Shaping a Nanobody Against a Polyangia Cupin Protein

The site on this cupin domain-containing protein from Polyangia posed a mixed chemical problem. Its helices presented aromatic and aliphatic side chains, while its strands and loops placed acids and histidines among hydrophobic residues. A binder had to cover the greasy surfaces without leaving buried polar groups unpaired.

Target sequence: MTTDTKHLSAFTLARTYVHLSNLGGASAVDVDEHFWETLMQRDDLLEGRLLGLFHLEQDSDHCEMHPAGDEILILLSGAIDVVFHEADGDRVAQLRDFQTCIVPQGVWHRVRVQAPSQLIFITPGKGTETRPPSEDAA

Starting nanobody sequence: QLQLVESGGGLVQAGGSMRLSCAASGSIFQYVFGWHRQAPGKQRELVAAIYRETTAYDDSVKGRFTISRDNTKNTVYLQMNSLKVEDTAVYYCARFHFRFFFASYWGQGTQVTVSS

Backbone model:
């Protein structure tokens, strides 16, 4: 495995994720021409948390649930709603510039996009489940 | 619910070309897509992937295959040139989970047969 050369230098989240290990480590994970090797070695990325930047222009087409821990969503620009699906009804967190929410471990949620948005996620990937969205889901 | 439908496969002579299409029932913008193939008796393998403007290829297809997409038609393509008999396989389109590098949605596949 080649050592990540982005240590001690600046890099852009546009093509790079950061893997945050459970022991306090951080390493850059290229999502460009090394993309292939990244796809082949992915069980190690599911441990800990993955930090990245995602550009959103449309509502998510699925709900997600992260059983391994809490997720942090930080909106850098734009406007989104994070919809939490709970037993007694939906709850909504409306995020605007620099607003942040914590998605608790085990809570099903989805994102509605109100304006083109730049979102930072910090997500524990292990065991993540998806399902079709909302009450239209079978 | 997202559906992926592959088309464009068939029989082609070695050295020939073929273009596969993967029509999505929803937006393909901002998602990772891959073309995988599975030859008889072999494991399914990822041969090409596309994320935003970045593409990646397995070494066995570099220079011969090109993945691309058309966001207005919600379609991902695989252009296959200089086909070899060893490219014979069922080709599958897949959408990956946008944050974790595993395929979440699969098409039903299209057969590509390369004859010598």
């Amino acid at each position: 495995m080649t050592t990540d050369t982005k240590h001690l230098s600046a890099f852009t989240l546009a093509r790079t994720y950061v893997h945050l290990s459970n022991l306090g480590g951080a390493s850059a994970v290229d999502v460009d021409e090394h993309f292939w090797e990244t796809l082949m070695q992915r069980d190690d990325l599911l441990e800990g948390r993955l930090l990245g930047l995602f550009h959103l222009e449309q509502d998510s087409d699925h709900c997600e649930m992260h059983p391994a821990g809490d997720e942090i969503l930080i909106l850098l620009s734009g406007a989104i709603d994070v919809v939490f699906h709970e037993a007694d009804g939906d709850r909504v967190a409306q995020l605007r510039d620099f607003q942040t929410c914590i998605v608790p471990q085990g809570v099903w949620h989805r994102v509605r996009v109100q304006a083109p948005s730049q979102l930072i996620f910090i997500t524990p990937g292990k065991g993540t489940e998806t399902r079709p969205p909302s009450e239209d889901a079978a | 619910q997202l559906q992926l439908v592959e088309s464009g496969g068939g029989l082609v002579q070695a050295g020939g070309s073929m273009r596969l299409s993967c029509a999505a029932s929803g937006s393909i913008f901002q998602y990772v897509f891959g073309w995988h193939r599975q030859a008889p008796g072999k494991q399914r393998e990822l041969v090409a992937a596309i994320y935003r403007e970045t593409t990646a290829y397995d070494d066995s297809v570099k220079g011969r295959f090109t993945i691309s997409r058309d966001n207005t038609k919600n379609t991902v393509y695989l252009q296959m040139n200089s086909l070899k008999v060893e490219d014979t396989a069922v080709y599958y389109c897949a959408r990956f989970h946008f944050r974790f590098f595993f395929a979440s949605y699969w098409g039903q596949g299209t057969q590509v047969t390369v004859s010598s």

All structures and outcomes were computed, with effects on binding inferred from modelled complexes rather than measured. Residues are numbered sequentially along each chain, not by an antibody convention. Each swap was made in the nanobody and compared with the working design, the best sequence up to that point.

1. V32Y, in CDR1, was predicted to be tolerated. The valine lay against target F35, and the tyrosine kept that contact while adding a hydrogen bond to the backbone of target V31. The extra bond brought no clear advantage, so the valine stayed.

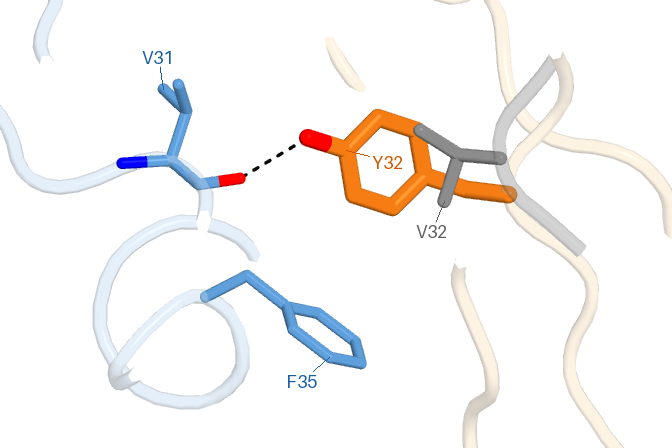
V32Y beside target V31 and F35, with the old side chain in gray, the new one in orange and target residues in blue. Only one of the repeated predictions is pictured each time, with dashes for its possible hydrogen bonds; some don't hold up in repeat predictions, and the text doesn't count them.

2. R99W, in CDR3, scored about level with the working design. The arginine formed salt bridges with target E64 and E71 and hydrogen bonds with target H66 and T123. Tryptophan gave these up and rested against target F54, E64 and F121. Aromatic packing may have offset the lost polar bonds in this background, but the swap was not kept.

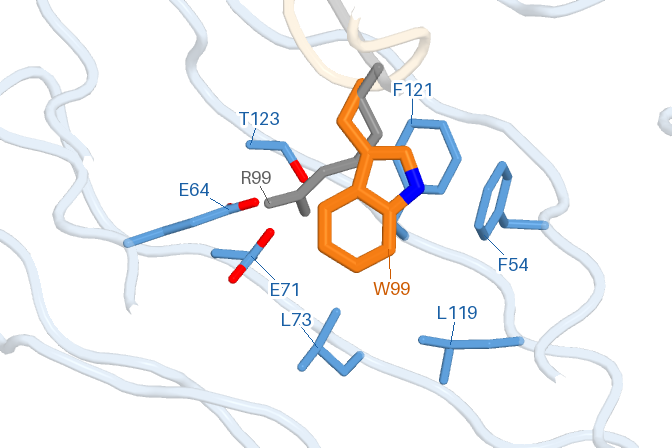
R99W among target F54, E64, E71, F121 and T123.

3. A56F, in CDR2, was predicted to be tolerated. Alanine touched target F35, whereas the larger ring reached target W36 and M40. Elsewhere, binder Y51 gained a hydrogen bond to target Y17, but CDR3 lost some contact with target L39 and L45. The exchange appeared even, and alanine remained.

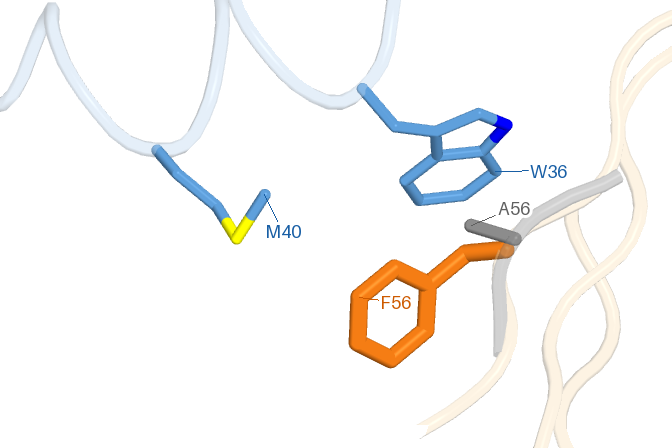
A56F near target W36 and M40, with the old binder overlaid on the new pose.

4. F101D, in CDR3, scored below the working design. The phenylalanine nestled among target Y17, V31, F35, T38, L39 and L45. With aspartate, the nanobody could not be placed reliably, plausibly because a small, charged group is costly to bury in such nonpolar surroundings.

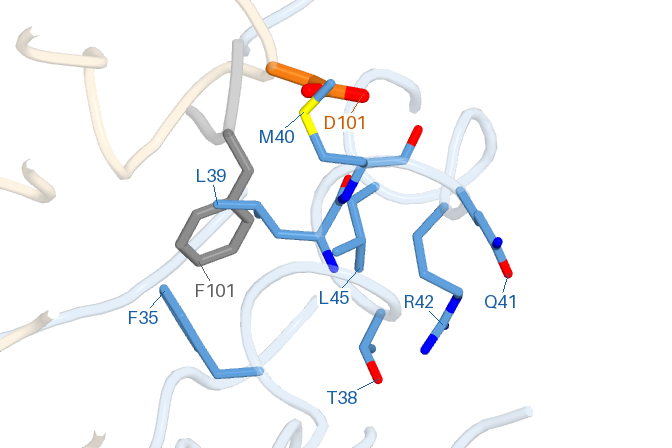
F101D with target F35, T38, L39, R42 and L45.

5. Y51E, in CDR2, left the prediction essentially unchanged. Tyrosine leaned on target V31 and F35. Glutamate kept the latter contact and formed a salt bridge with target R15, suggesting that a ring was not essential here. The starting sequence remained the working design.

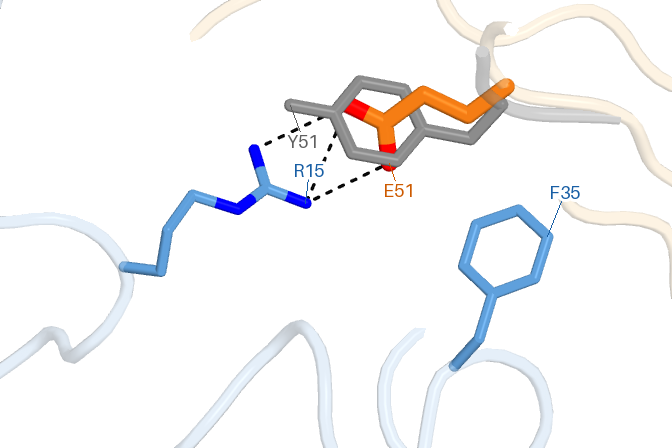
Y51E beside target R15 and F35, with the old binder overlaid on the new pose.

6. A56G was predicted to be advantageous and entered the working design. Without the methyl group that had met target F35, this position only grazed target F35 and W36. However, binder A49 gained contact with target W36, and binder F101 gained a backbone hydrogen bond to target R42. Glycine may have let its neighbors settle, although both contacts had also appeared with V32Y and cannot fully explain the gain.

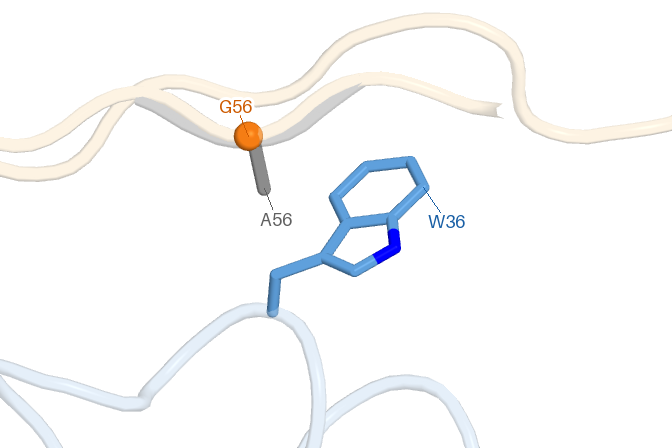
A56G next to target W36, with the old binder overlaid on the new pose.

7. T54R, in CDR2, scored above the working design and was carried forward. Threonine had hydrogen-bonded to target D32 and touched target F35. Arginine made a salt bridge with target D32 and lay along target D32, E33 and F35. Its positive charge and longer reach probably suited this acidic loop.

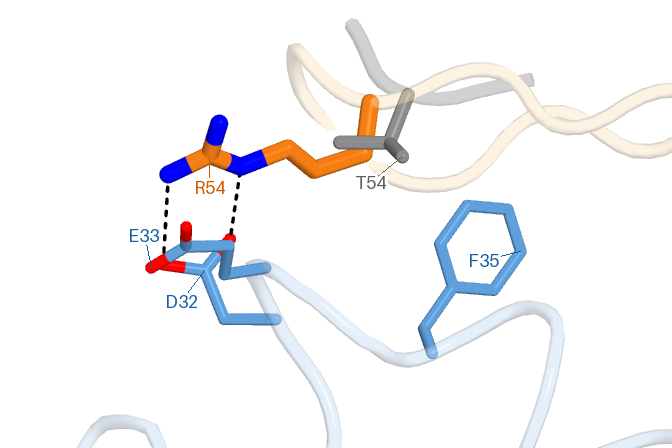
T54R alongside target D32, E33 and F35.

8. D58S, in CDR2, was predicted to be damaging. Both side chains merely brushed target W36, but binder L46 lost contact with target L39, and binder F101 lost its backbone hydrogen bond to target R42. The cost therefore seemed indirect.

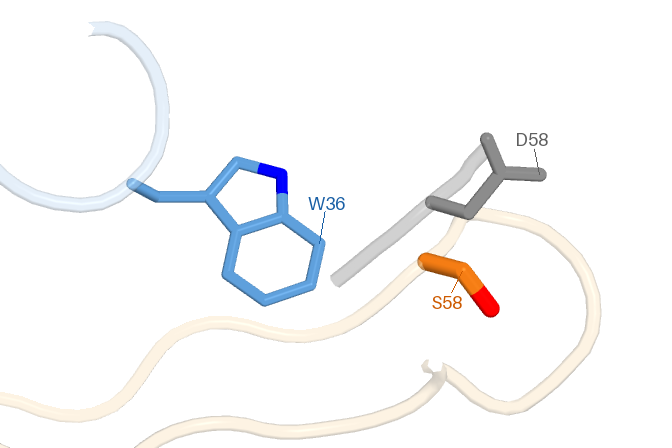
D58S near target W36.

9. Y51K scored above the working design, joining A56G+T54R. Like tyrosine, lysine lay against target F35, but it also donated a hydrogen bond to the backbone of target V31. Binder Q1 and F100 gained contacts with target P132 and L45, respectively. Lysine's hydrocarbon stem probably preserved the packing, while its tip supplied a donor that glutamate had lacked.

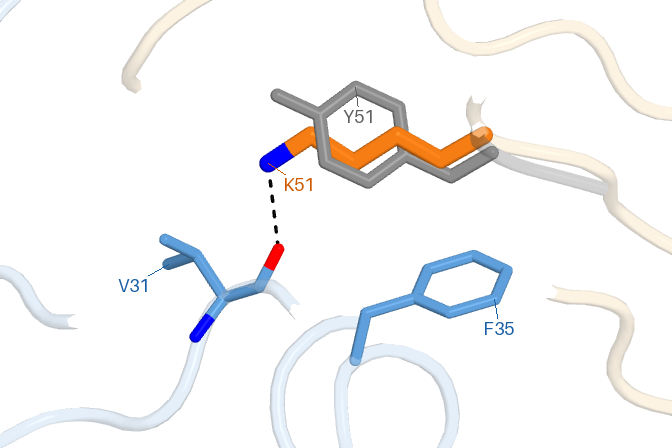
Y51K with target V31 and F35.

10. F102Y, in CDR3, scored below the working design. Phenylalanine rested on target T128, whereas tyrosine only skimmed target R42 and T128. Binder L46 also parted from target M40, and binder F98 from target H62. The added hydroxyl may have disturbed the seating of the loop.

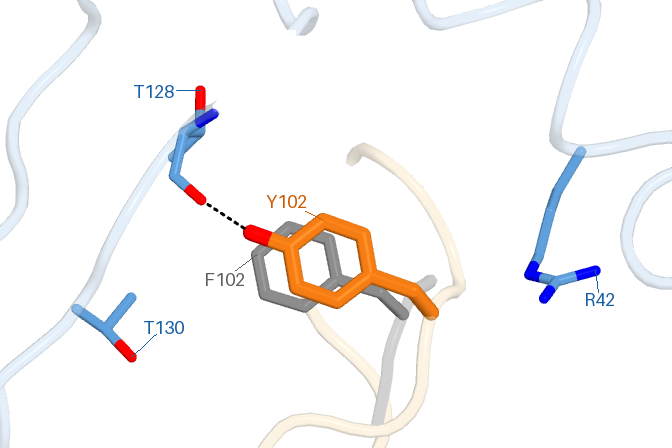
F102Y near target R42, T128 and T130.

11. R99L was predicted to be severely damaging. Arginine had paired with target E64 and E71, hydrogen-bonded to target T123 and lain against target F121. Leucine could offer none of the polar bonds, a likely reason why no dependable binding arrangement emerged.

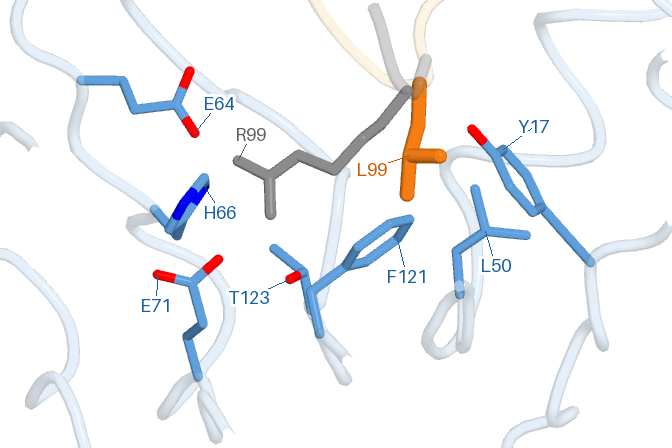
R99L overlaid on the earlier design's pose, among target E64, H66, E71, F121 and T123.

12. Y57V, in CDR2, was predicted to be tolerated but was not adopted. Either residue made only glancing contact with target W36, and the loss of binder L46's contact with target M40 had little apparent cost. This side chain seemed peripheral.

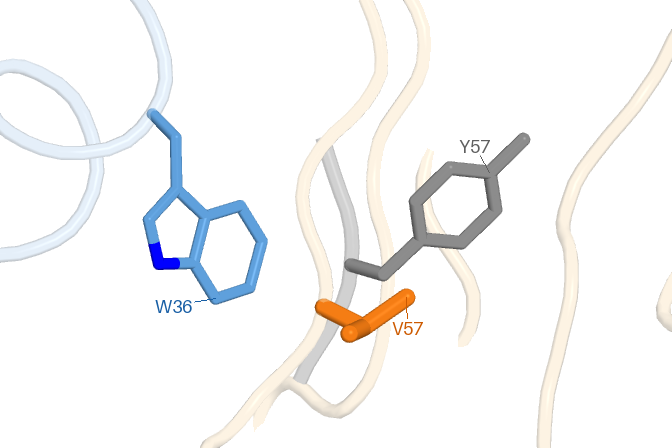
Y57V beside target W36.

13. R99S scored far below the working design. The salt bridges to target E64 and E71 were again removed, and the modelled complex was unreliable. Polarity alone was apparently insufficient, since serine has neither the charge nor the length of arginine.

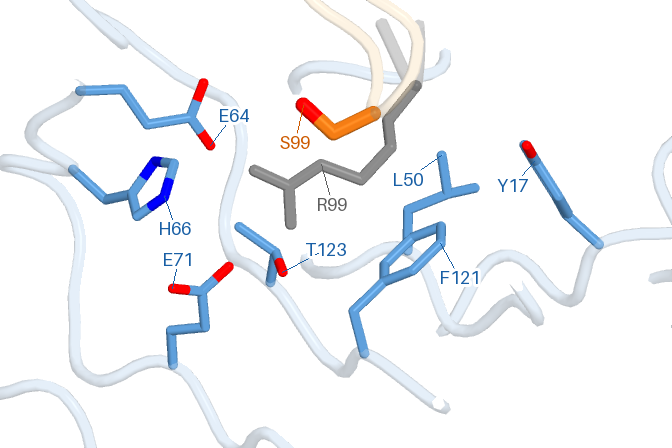
R99S overlaid on the earlier design's pose, with target E64, H66, E71, F121 and T123.

14. G56I was predicted to be strongly damaging. Where glycine had made little contact, isoleucine pressed against target W36, E37 and M40, and the nanobody shifted. New contacts formed, but binder K51 lost its hydrogen bond to target V31, binder A49 left target F35, and binder L46 left target W36. Phenylalanine had been tolerated here earlier, so the cause may have been branching near the backbone, or less room in the altered background.

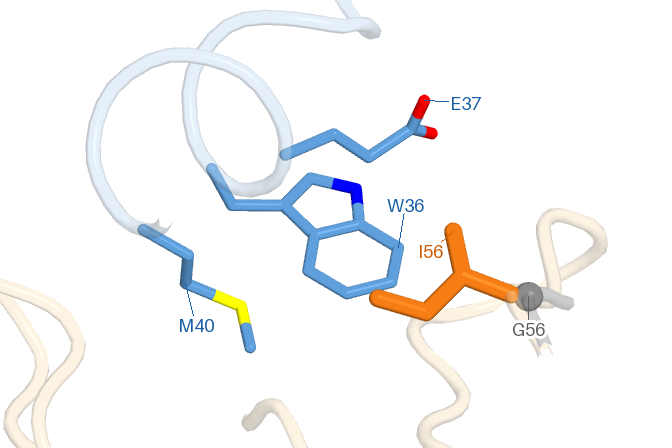
G56I near target W36, E37 and M40, with the old binder overlaid on the new pose.

15. F101N scored below the working design. Phenylalanine had contacted target V31, T38, L39, R42 and L45. Asparagine hydrogen-bonded to the backbone of target R42 but packed only against target L39. Together with the aspartate variant, this suggested that the pocket favored hydrophobic bulk.

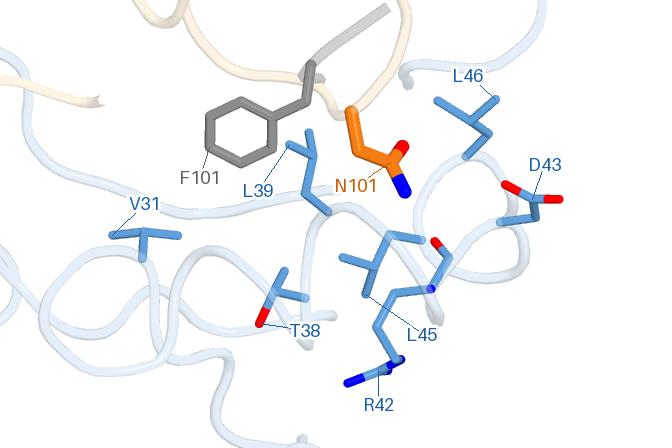
F101N among target V31, T38, L39, R42 and L45.

16. R99W, now made alongside A56G+T54R+Y51K, scored far below the working design. Arginine's pairing with target E64 and E71 was gone, and this time no trustworthy pose was found. The same swap had been neutral in the starting sequence, so its effect depended on the background. Perhaps the improved arrangement relied more on arginine, though the contacts did not show why.

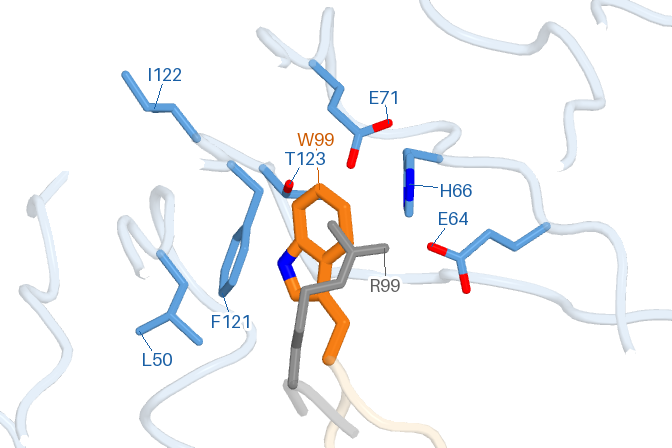
R99W overlaid on the earlier design's pose, near target E64, H66, E71, F121 and T123.

17. V32S was predicted to be severely damaging. Valine made only faint contact with target F35, yet the serine variant could not be positioned with confidence. The interface did not explain so large an effect. Since tyrosine had been tolerated, nonpolar bulk here may have supported the nanobody's own loops.

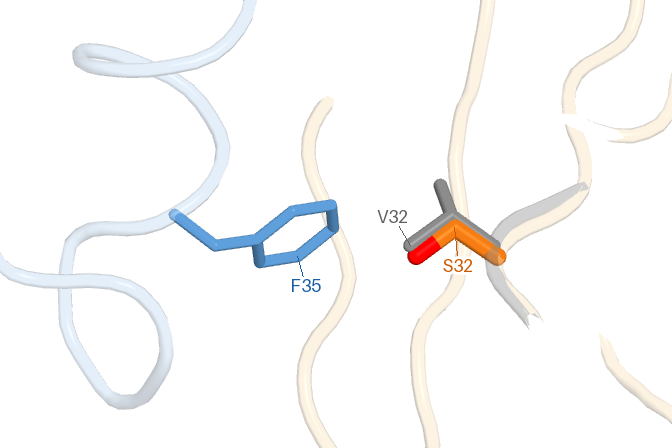
V32S overlaid on the earlier design's pose, beside target F35.

18. A49S, in CDR2, scored far below the working design. Alanine fitted against target F35 and W36, while serine only grazed target W36 and L39. The nanobody moved, and binder R54, R99 and F100 lost packing against target F35, T123 and L45, respectively. A hydroxyl was probably a poor match for this close aromatic surface.

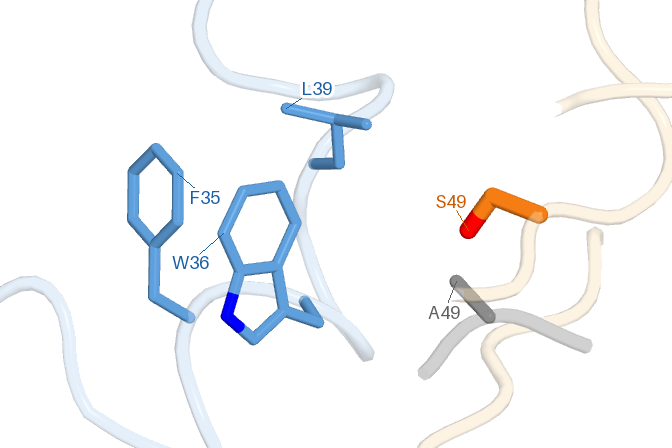
A49S with target F35, W36 and L39.

The best design overall carried Y51K+T54R+A56G, all in CDR2. It scored far above the starting nanobody, although its interface was predicted with only moderate confidence.

Final nanobody sequence: QLQLVESGGGLVQAGGSMRLSCAASGSIFQYVFGWHRQAPGKQRELVAAIKRERTGYDDSVKGRFTISRDNTKNTVYLQMNSLKVEDTAVYYCARFHFRFFFASYWGQGTQVTVSS

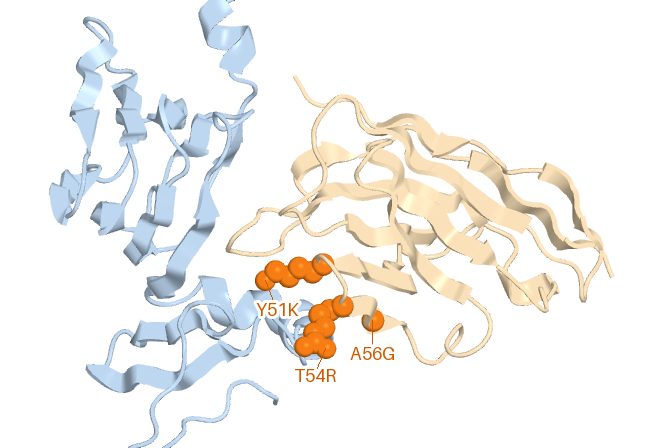
The final complex, with the target in pale blue, the binder in pale orange and the side chains that differ from the start as orange spheres.

The predictions favored a CDR3 that answered both kinds of chemistry at the site. Binder R99 supplied a long, positive side chain for target E64 and E71, while binder F101 supplied a large hydrophobic one for the pocket around target L39 and L45. Phenylalanine was also preferred over tyrosine at binder position 102. Binder R95, H97, F96, F98 and F100 added polar and aromatic contacts, but were never varied.

Along the target's acidic loop and adjoining helix, the models favored binder K51 as a flexible hydrogen-bond donor, binder R54 as a partner for target D32, and small residues, binder A49 and G56, facing target F35 and W36. In the improved binder, they argued against replacing R99, placing small polar residues at positions 32, 49 or 101, or putting isoleucine at position 56. They also favored keeping binder D58, which, like binder V32, mattered more than its slight contact with the target suggested.